User: The target is a DUF721 domain-containing protein from a Bacteroidota bacterium.

Target sequence: MKKGNQKTLGDAIEEYLKAFRLDGKLAETRAISSWEKLMGPAISKHTKSIYIKNKTLYISFDSAVLRKELSFAKDKIKSMLNKEAGIEVITEVFLS

Starting nanobody, numbered sequentially along its chain: EVQLVESGGGLVQAGGSLRLSCVASGITIKNDILAWYRQPPGNERDWVATILPRSTYYADSVKGRFTVSRDNAKNTLYLQMNSLEPEDTATYYCWDFYYDIWGQGTLVTVSS

This is the structural model for those sequences.
């Protein structure tokens, strides 16, 4: 068993880096989860997929009317989902 | 200062109607996305309806009975509630998507 109350400097750095990565992943999950909460079930039903990759939020819809209406609110979608995430996880929004 | 203020709640008998108002100040609601939510006593806040610039969406439980609309000149969001049921008893809140703000709520009580 490793020393119970002592850590090497390398151990401390590793724990910090893991916590930072997990915080980012959890924040992305909070952002995506808030979409359904904020827009409601009926609008969420028309959302075919939603995910974040390389700080770009990708959302696809099965309704051209909804996609067009939300295209006018890309900046607000980004701002609101980052607020729900607690940190900046989105810098661009792509609607398809 | 950005503010949403709901009004129009009250006591109504089942089958009755009420119109709720949500007056916005410090912001313009034209071309915004807004929603109505409600919180039944002792329960979580539930989504009721959302209005977008050219479309509206409703929870299944209120579809056909409730109508959301906006008056841009008065900077006011409305919820017309018809055929009210005791299960519609709740505090009703408006929410602005763009500014992510809530009103303080207005209580609707539907008696049988």

Reply: All structures and outcomes here are computed predictions, not experimental measurements.

User: Binder Tyr98, in CDR3, rests against target Lys76 and hydrogen-bonds to it through the backbone. Following Tyr98Gln, how does binding compare with the starting sequence?

Reply: It is predicted to be comparable, so the starting sequence remains the parent. Glutamine keeps both interactions, which suggests that the tyrosine ring adds little in this pose.

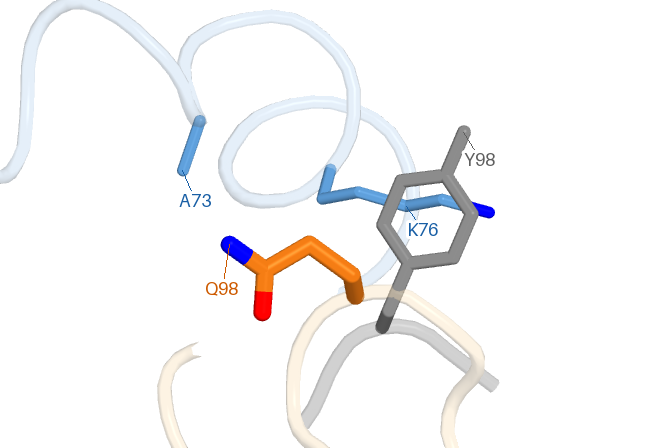
Tyr98Gln beside target Ala73 and Lys76, with the old side chain gray, the new one orange and target residues blue. Throughout, dashed lines are the polar contacts of just the one model drawn; the text goes by what most predictions agree on, which may be fewer bonds.

User: Leu52, in CDR2, lies against target Glu69 and Leu70. Might the Leu52Arg variant bind more poorly?

Reply: Yes, poorer binding is expected, and no reliable pose emerges. Although arginine could pair with Glu69, a long, charged side chain probably suits this partly hydrophobic spot badly.

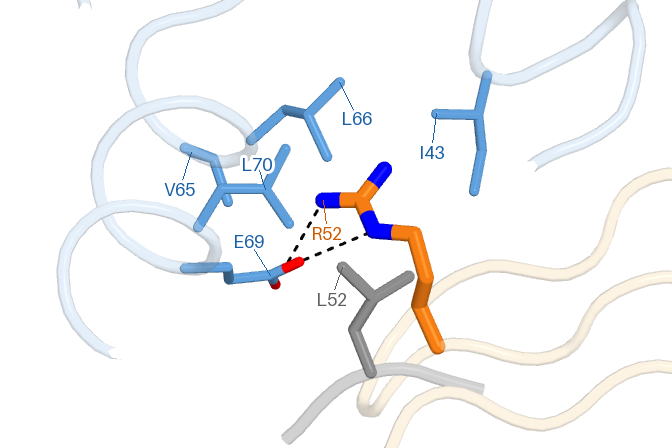
Leu52Arg with target Ile43, Val65, Leu66, Glu69 and Leu70.

User: Binder Arg54 makes a backbone hydrogen bond to target Glu69, and Tyr98 makes one to target Lys76. Were the binder to carry Arg54Lys and Tyr98Asn, how would it fare?

Reply: It is predicted to bind better, and this becomes the parent sequence. Lys54 keeps its hydrogen bond and also settles against Glu69, while Asn98 preserves tyrosine's contacts. Binder Asp100 stops packing against target Lys83. The closer fit at Glu69 may help, but neither substitution can be credited alone.

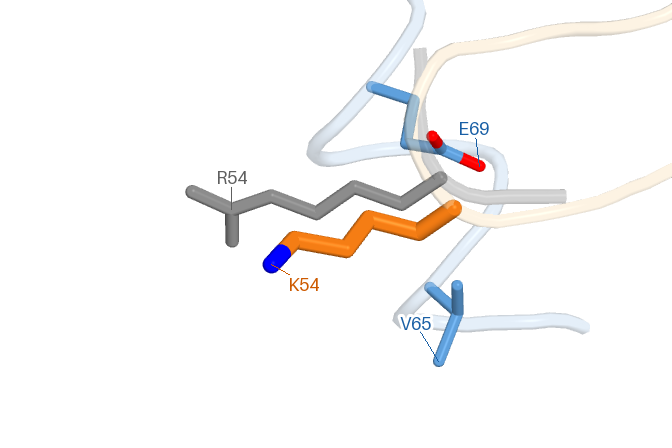
Arg54Lys with target Val65 and Glu69.

User: Phe97, in CDR3, nestles against target Met39, Lys76, Ile77 and Met80. Is Phe97Ile an upgrade or a downgrade?

Reply: A large predicted downgrade, with no dependable pose. In this parent, phenylalanine is the main cover for that largely hydrophobic patch, and the shorter, branched isoleucine probably cannot replace it.

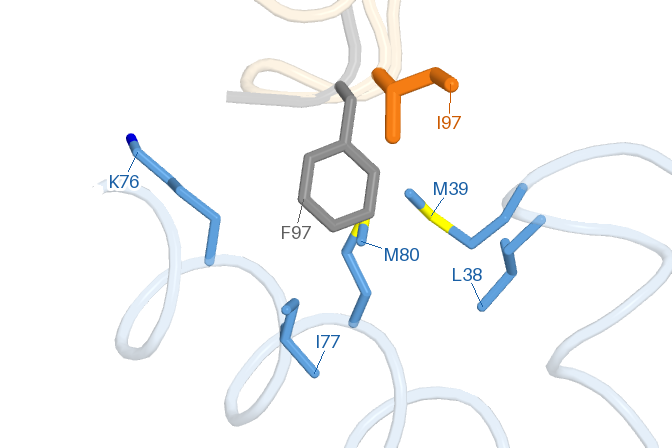
Phe97Ile with target Leu38, Met39, Lys76, Ile77 and Met80.

User: Ser55, in CDR2, hydrogen-bonds to target Glu69 through both backbone and side chain. How does Ser55Gly compare with the parent sequence?

Reply: Modelled binding is worse. Gly55 only grazes Glu69, and both bonds disappear. Glycine has no hydroxyl to offer the carboxylate, and its flexibility may loosen the loop as well.

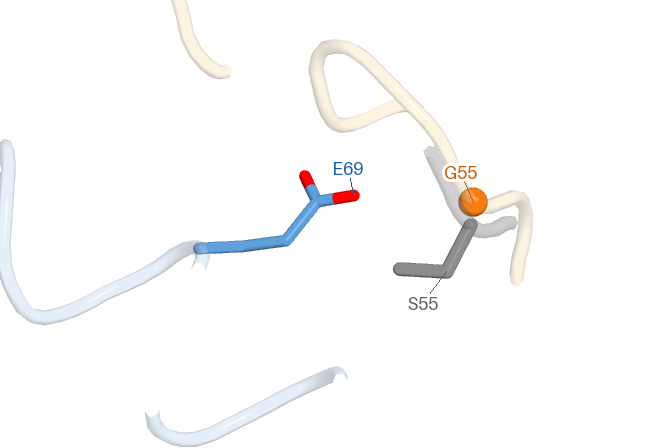
Ser55Gly beside target Glu69.

User: Binder Asn98 leans on target Lys76 and makes a backbone hydrogen bond to it. Might Asn98Arg weaken binding?

Reply: Yes, much poorer binding is expected, and the binder finds no convincing placement. A positive charge beside Lys76 is a plausible cause, though without a pose that remains an inference.

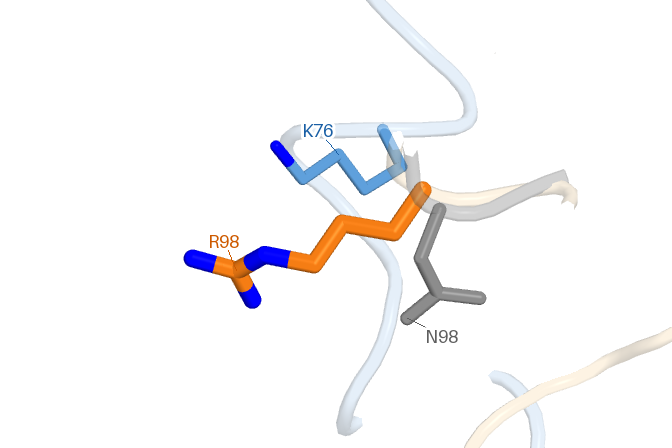
Asn98Arg near target Lys76, with the variant laid onto the parent's pose.

User: Binder Leu52 still sits against target Glu69 and Leu70. How would the binder fare with Lys in its place, Leu52Lys?

Reply: Far worse than the parent, by prediction, and without a trustworthy pose. Lysine echoes arginine here: the nearby glutamate apparently does not compensate for putting a charge where leucine made nonpolar contact.

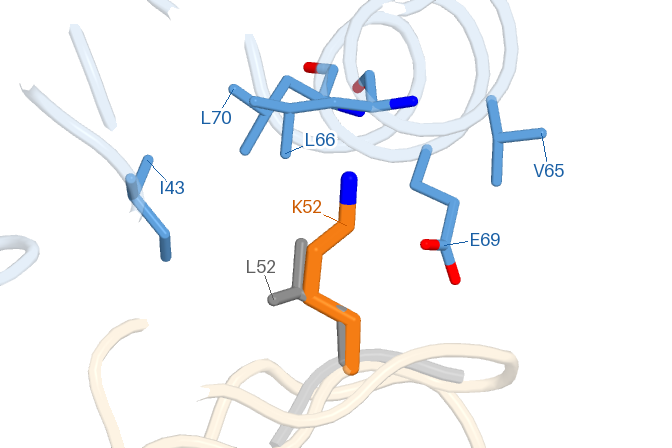
Leu52Lys with target Ile43, Val65, Leu66, Glu69 and Leu70.

User: Binder Phe97 covers target Met39, Lys76, Ile77 and Met80, while Asn98 touches only Lys76. Is Phe97Leu with Asn98Trp an upgrade or a downgrade?

Reply: A predicted upgrade, and the new parent sequence. The pose shifts, and Trp98 spreads across target Met39, Ala73, Lys76, Ile77 and Met80, while Leu97 touches the methionines. The broad indole seems to take over phenylalanine's job, although the substitutions are not separated.

The gain comes despite losses elsewhere. Binder Tyr37 gives up its hydrogen bond to the backbone of target Lys37, and binder Trp47 and Thr50 leave target Gly40 and Ile43, respectively.

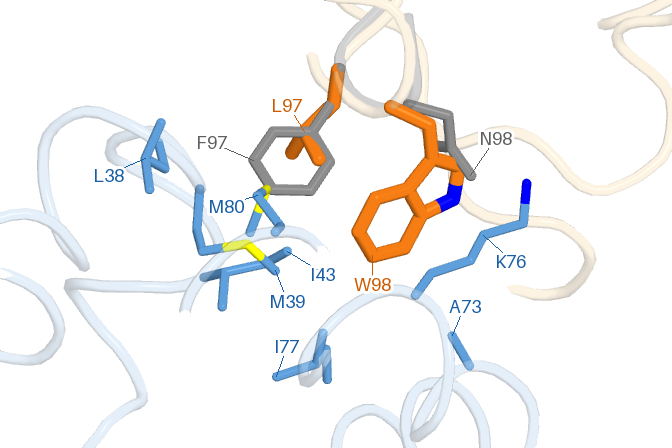
Phe97Leu and Asn98Trp with target Met39, Ala73, Lys76, Ile77 and Met80, the old binder laid onto the new pose.

User: Binder Ser55 hydrogen-bonds to target Glu69, and Leu97 touches target Met39 and Met80. Following Ser55Asn and Leu97Phe, how does binding compare?

Reply: It is predicted to be far worse, with no reliable pose. Asparagine may disturb the bonding to Glu69, or phenylalanine may compete with binder Trp98 for the same patch. Either could be responsible.

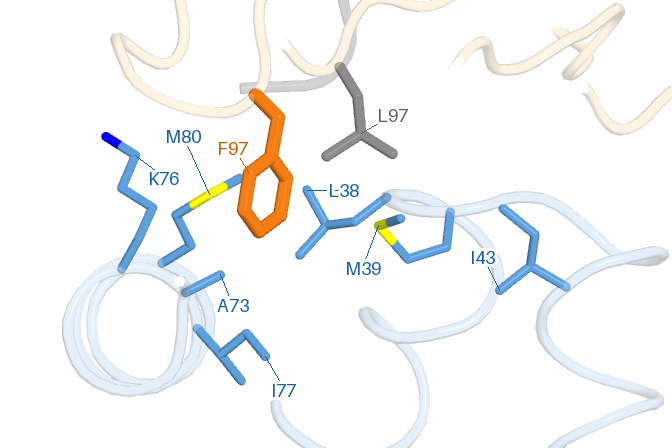
Leu97Phe with target Leu38, Met39, Ile43, Ile77 and Met80.

User: Binder Leu97 meets the target's methionines, and Trp98 spans the patch from Met39 to Met80. Might Leu97Met with Trp98Glu bind more poorly?

Reply: Yes, far poorer binding is expected. In a shifted pose, Met97 merely brushes the patch, and Glu98 keeps only to target Lys76, with packing and a backbone hydrogen bond. Binder Ser55 loses its backbone bond to target Glu69. Framework Tyr37 and Trp47 regain contacts around target Lys37 to Gly40, but these probably cannot make up for uncovering the hydrophobic surface.

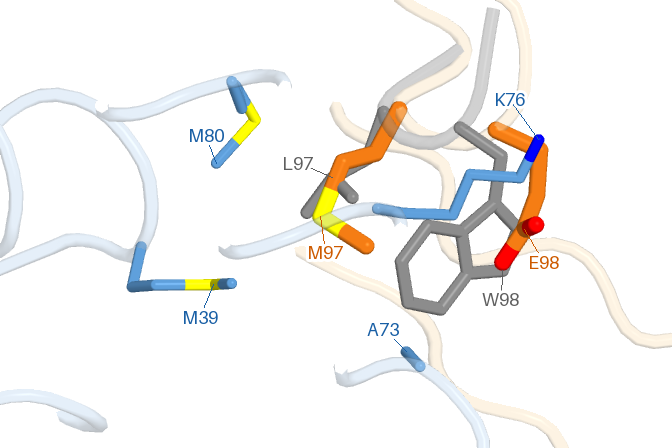
Leu97Met and Trp98Glu with target Met39, Ala73, Lys76 and Met80, the old binder laid onto the new pose.

User: Ile33, in CDR1, skims target Ile43 and Leu70, and binder Leu52 now rests on target Glu69. How would a variant carrying Ile33Leu and Leu52Ser fare?

Reply: Much worse, according to the prediction, and its placement is uncertain. Serine removes most of leucine's nonpolar surface, which could explain the loss, but the altered branching at position 33 may contribute.

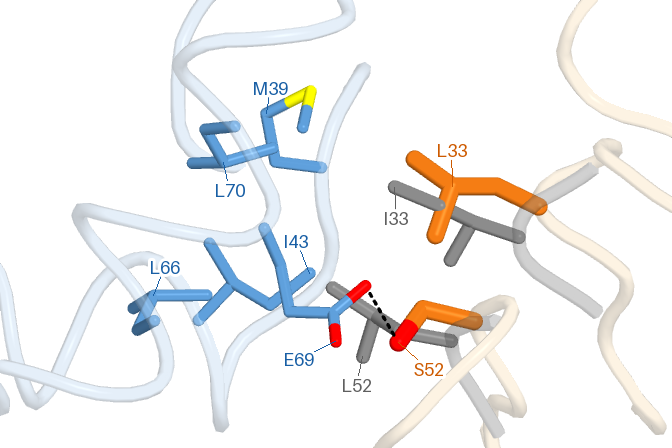
Ile33Leu and Leu52Ser with target Met39, Ile43, Leu66, Glu69 and Leu70.

User: Pro53, in CDR2, has only glancing contact with target Glu69. Is Pro53Lys an upgrade or a downgrade?

Reply: A predicted downgrade. Lys53 adds a backbone hydrogen bond to Glu69, and binder Trp98 adds one to target Lys76 but loses its packing on target Ile77. That loss, or the loss of proline's rigidity, may outweigh the new bonds.

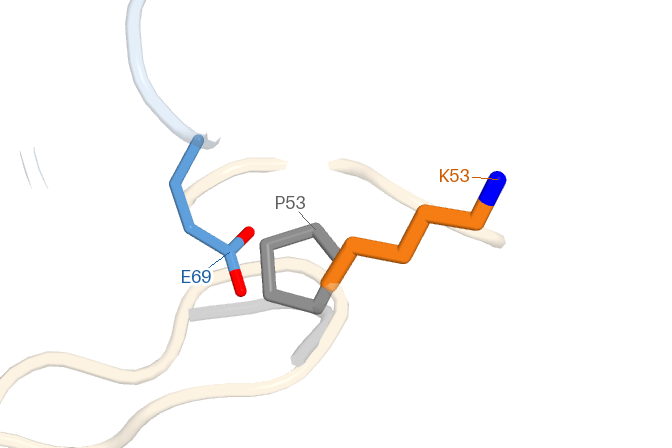
Pro53Lys beside target Glu69.

User: Binder Leu97 lies against target Met39 and Met80. How does Leu97Tyr compare with the parent sequence?

Reply: Its computed binding is worse. Tyr97 hydrogen-bonds to the backbone of target Leu38 and sits against Leu38 and Met39, leaving Met80. With Trp98 already on the patch, a neighbouring ring may be awkward to accommodate.

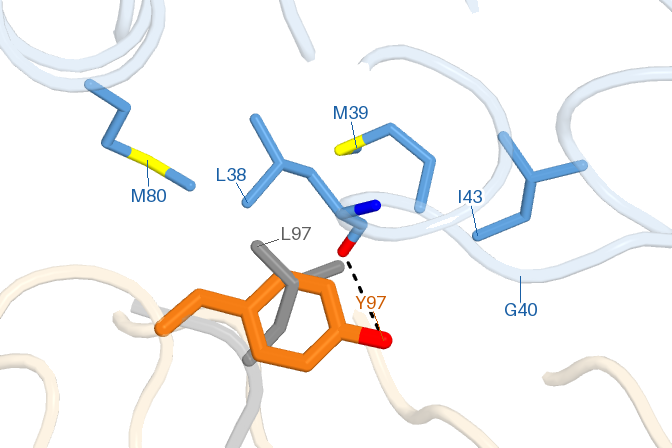
Leu97Tyr with target Leu38, Met39, Gly40, Ile43 and Met80.

User: In this parent, binder Trp95, in CDR3, only skirts target Leu38, Met39 and Gly40. Might Trp95His bind more poorly?

Reply: No, it is expected to bind better, and it becomes the parent sequence. His95 makes no lasting contact with the target, so its contacts do not explain the gain. Removing a bulky, little-used ring may let the loop settle.

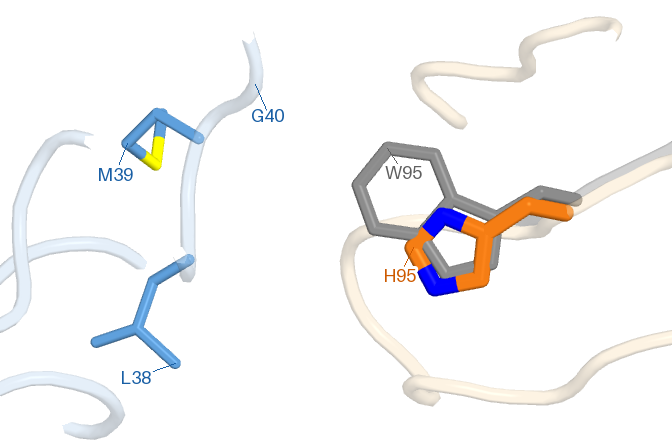
Trp95His with target Leu38, Met39 and Gly40.

User: Binder Leu97 now rests on target Leu38 and Met39. Were the binder to carry Leu97Ser, how would it fare?

Reply: Better in the prediction, so this substitution is carried forward too. Ser97 hydrogen-bonds to the backbone of Leu38. Binder Ile33 gains contact with target Met39, binder Leu52 reaches target Ile43, and binder Tyr99 hydrogen-bonds to target Lys76, while binder Thr50 leaves target Ala42. With Trp98 covering the patch, a small polar residue here probably lets the surrounding loops approach more closely.

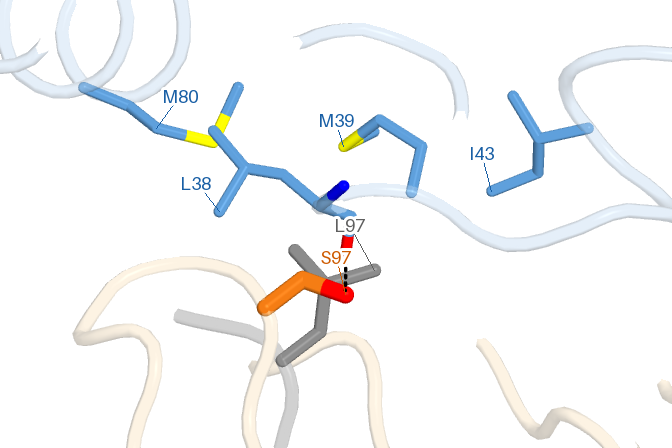
Leu97Ser with target Leu38, Met39, Ile43 and Met80.

User: In CDR2, Leu52 touches target Ile43 and Glu69, and Tyr57 lies on target Ala42 and His46. Is Leu52Phe with Tyr57Ile an upgrade or a downgrade?

Reply: A steep predicted downgrade. Phe52 keeps leucine's contacts and adds target Leu66, but Ile57 hardly reaches Ala42. Binder Ile33 loses target Met39 and Ile43, although binder Asp100 gains a salt bridge to target Lys37. Extra bulk at 52 may push Ile33 away, or the missing ring at 57 may matter more.

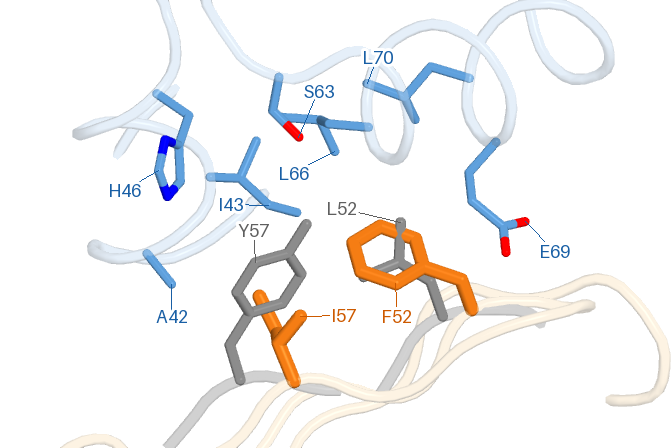
Leu52Phe and Tyr57Ile with target Ala42, Ile43, His46, Leu66 and Glu69.

User: Binder Ile33 sits against target Met39 and Ile43. Following Ile33Trp, how does binding compare?

Reply: It is predicted to be far worse. Trp33 keeps those contacts and extends to target Leu70, Ala73, Ile77 and Met80. However, binder Trp98 loses Met39, and binder Tyr99 loses its bond to target Lys76. The tryptophans appear to compete for one patch, so the wider reach comes at CDR3's expense.

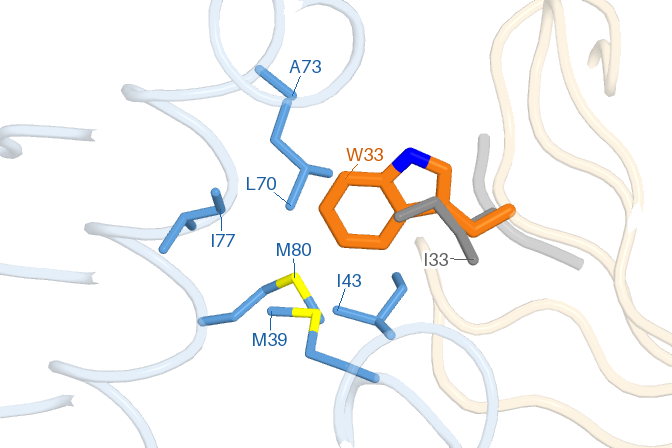
Ile33Trp with target Met39, Ile43, Leu70, Ala73, Ile77 and Met80.

User: Binder Tyr57 rests on target Ala42 and His46, and Ser97 bonds to the backbone of target Leu38. Might Tyr57Phe with Ser97Tyr bind more poorly?

Reply: Yes, poorer binding is expected. Phe57 retains tyrosine's contacts, while Tyr97 trades the hydrogen bond for packing on target Met39 and Gly40. Binder Ile33, Leu52 and Trp98 lose target Met39, Ile43 and Ile77, respectively, though Trp98 gains a backbone bond to target Lys76. Bulk at 97 is a plausible cause, in line with Leu97Tyr, but this pair does not isolate it.

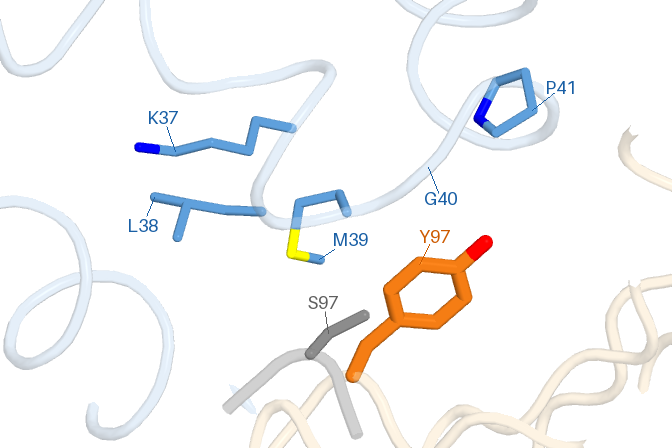
Ser97Tyr with target Lys37, Leu38, Met39, Gly40 and Pro41.

User: Binder Leu52 meets target Ile43 and Glu69, and Tyr57 meets target Ala42 and His46. How would the binder fare with Leu52Asn and Tyr57Asn?

Reply: Far worse, by prediction, and in a different pose. Asn52 hydrogen-bonds to the backbone of target Phe72, and Asn57 lies against that same residue. Making both positions small and polar probably removes the packing that holds CDR2 in place.

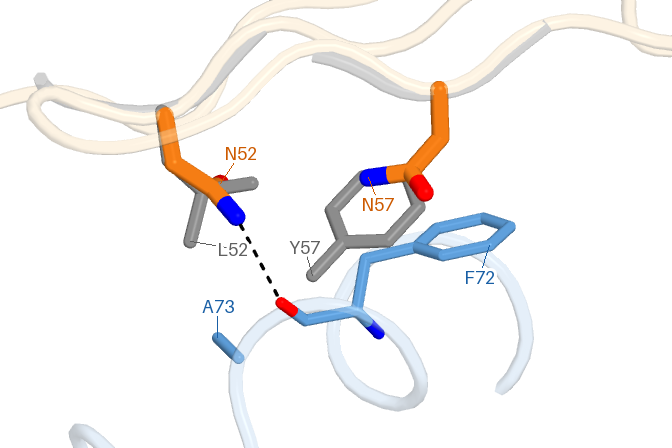
Leu52Asn and Tyr57Asn with target Phe72 and Ala73, the old binder laid onto the new pose.

User: Which design is best overall?

Reply: The variant that carries Arg54Lys, Trp95His, Phe97Ser and Tyr98Trp relative to the start. It is predicted to bind far better than the starting nanobody, and its interface is modelled with confidence.

Final sequence: EVQLVESGGGLVQAGGSLRLSCVASGITIKNDILAWYRQPPGNERDWVATILPKSTYYADSVKGRFTVSRDNAKNTLYLQMNSLEPEDTATYYCHDSWYDIWGQGTLVTVSS

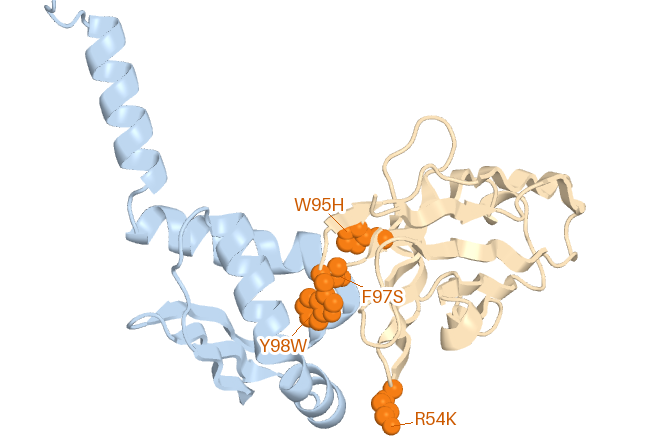
The whole final complex, with the target pale blue, the binder pale orange and side chains that differ from the start as orange spheres.

User: What does this target want from a binder?

Reply: The predictions favor one large aromatic side chain on the patch formed by target Met39, Ala73, Lys76, Ile77 and Met80. Binder Trp98 supplies it, with Tyr99 hydrogen-bonding to Lys76. Once that tryptophan is present, its neighbours do better with less bulk: serine at 97, bonded to the backbone of target Leu38, histidine at 95, and isoleucine at 33, against target Met39 and Ile43.

At target Glu69, they favor the backbone bonds of binder Lys54 and Ser55, along with the serine hydroxyl and a proline kept at 53. Leucine at 52 suits target Ile43 and Glu69. Aromatic rings at binder positions 47 and 57 cover target Pro41, Ala42 and His46, though their individual importance is unresolved.

They disfavor positive charge at binder position 52, arginine at 98, glycine at 55, leaving the hydrophobic patch uncovered, and crowding Trp98 with another large ring at 33 or 97. An added hydrogen bond or broader contact tends not to improve predicted binding when it displaces the packing already there.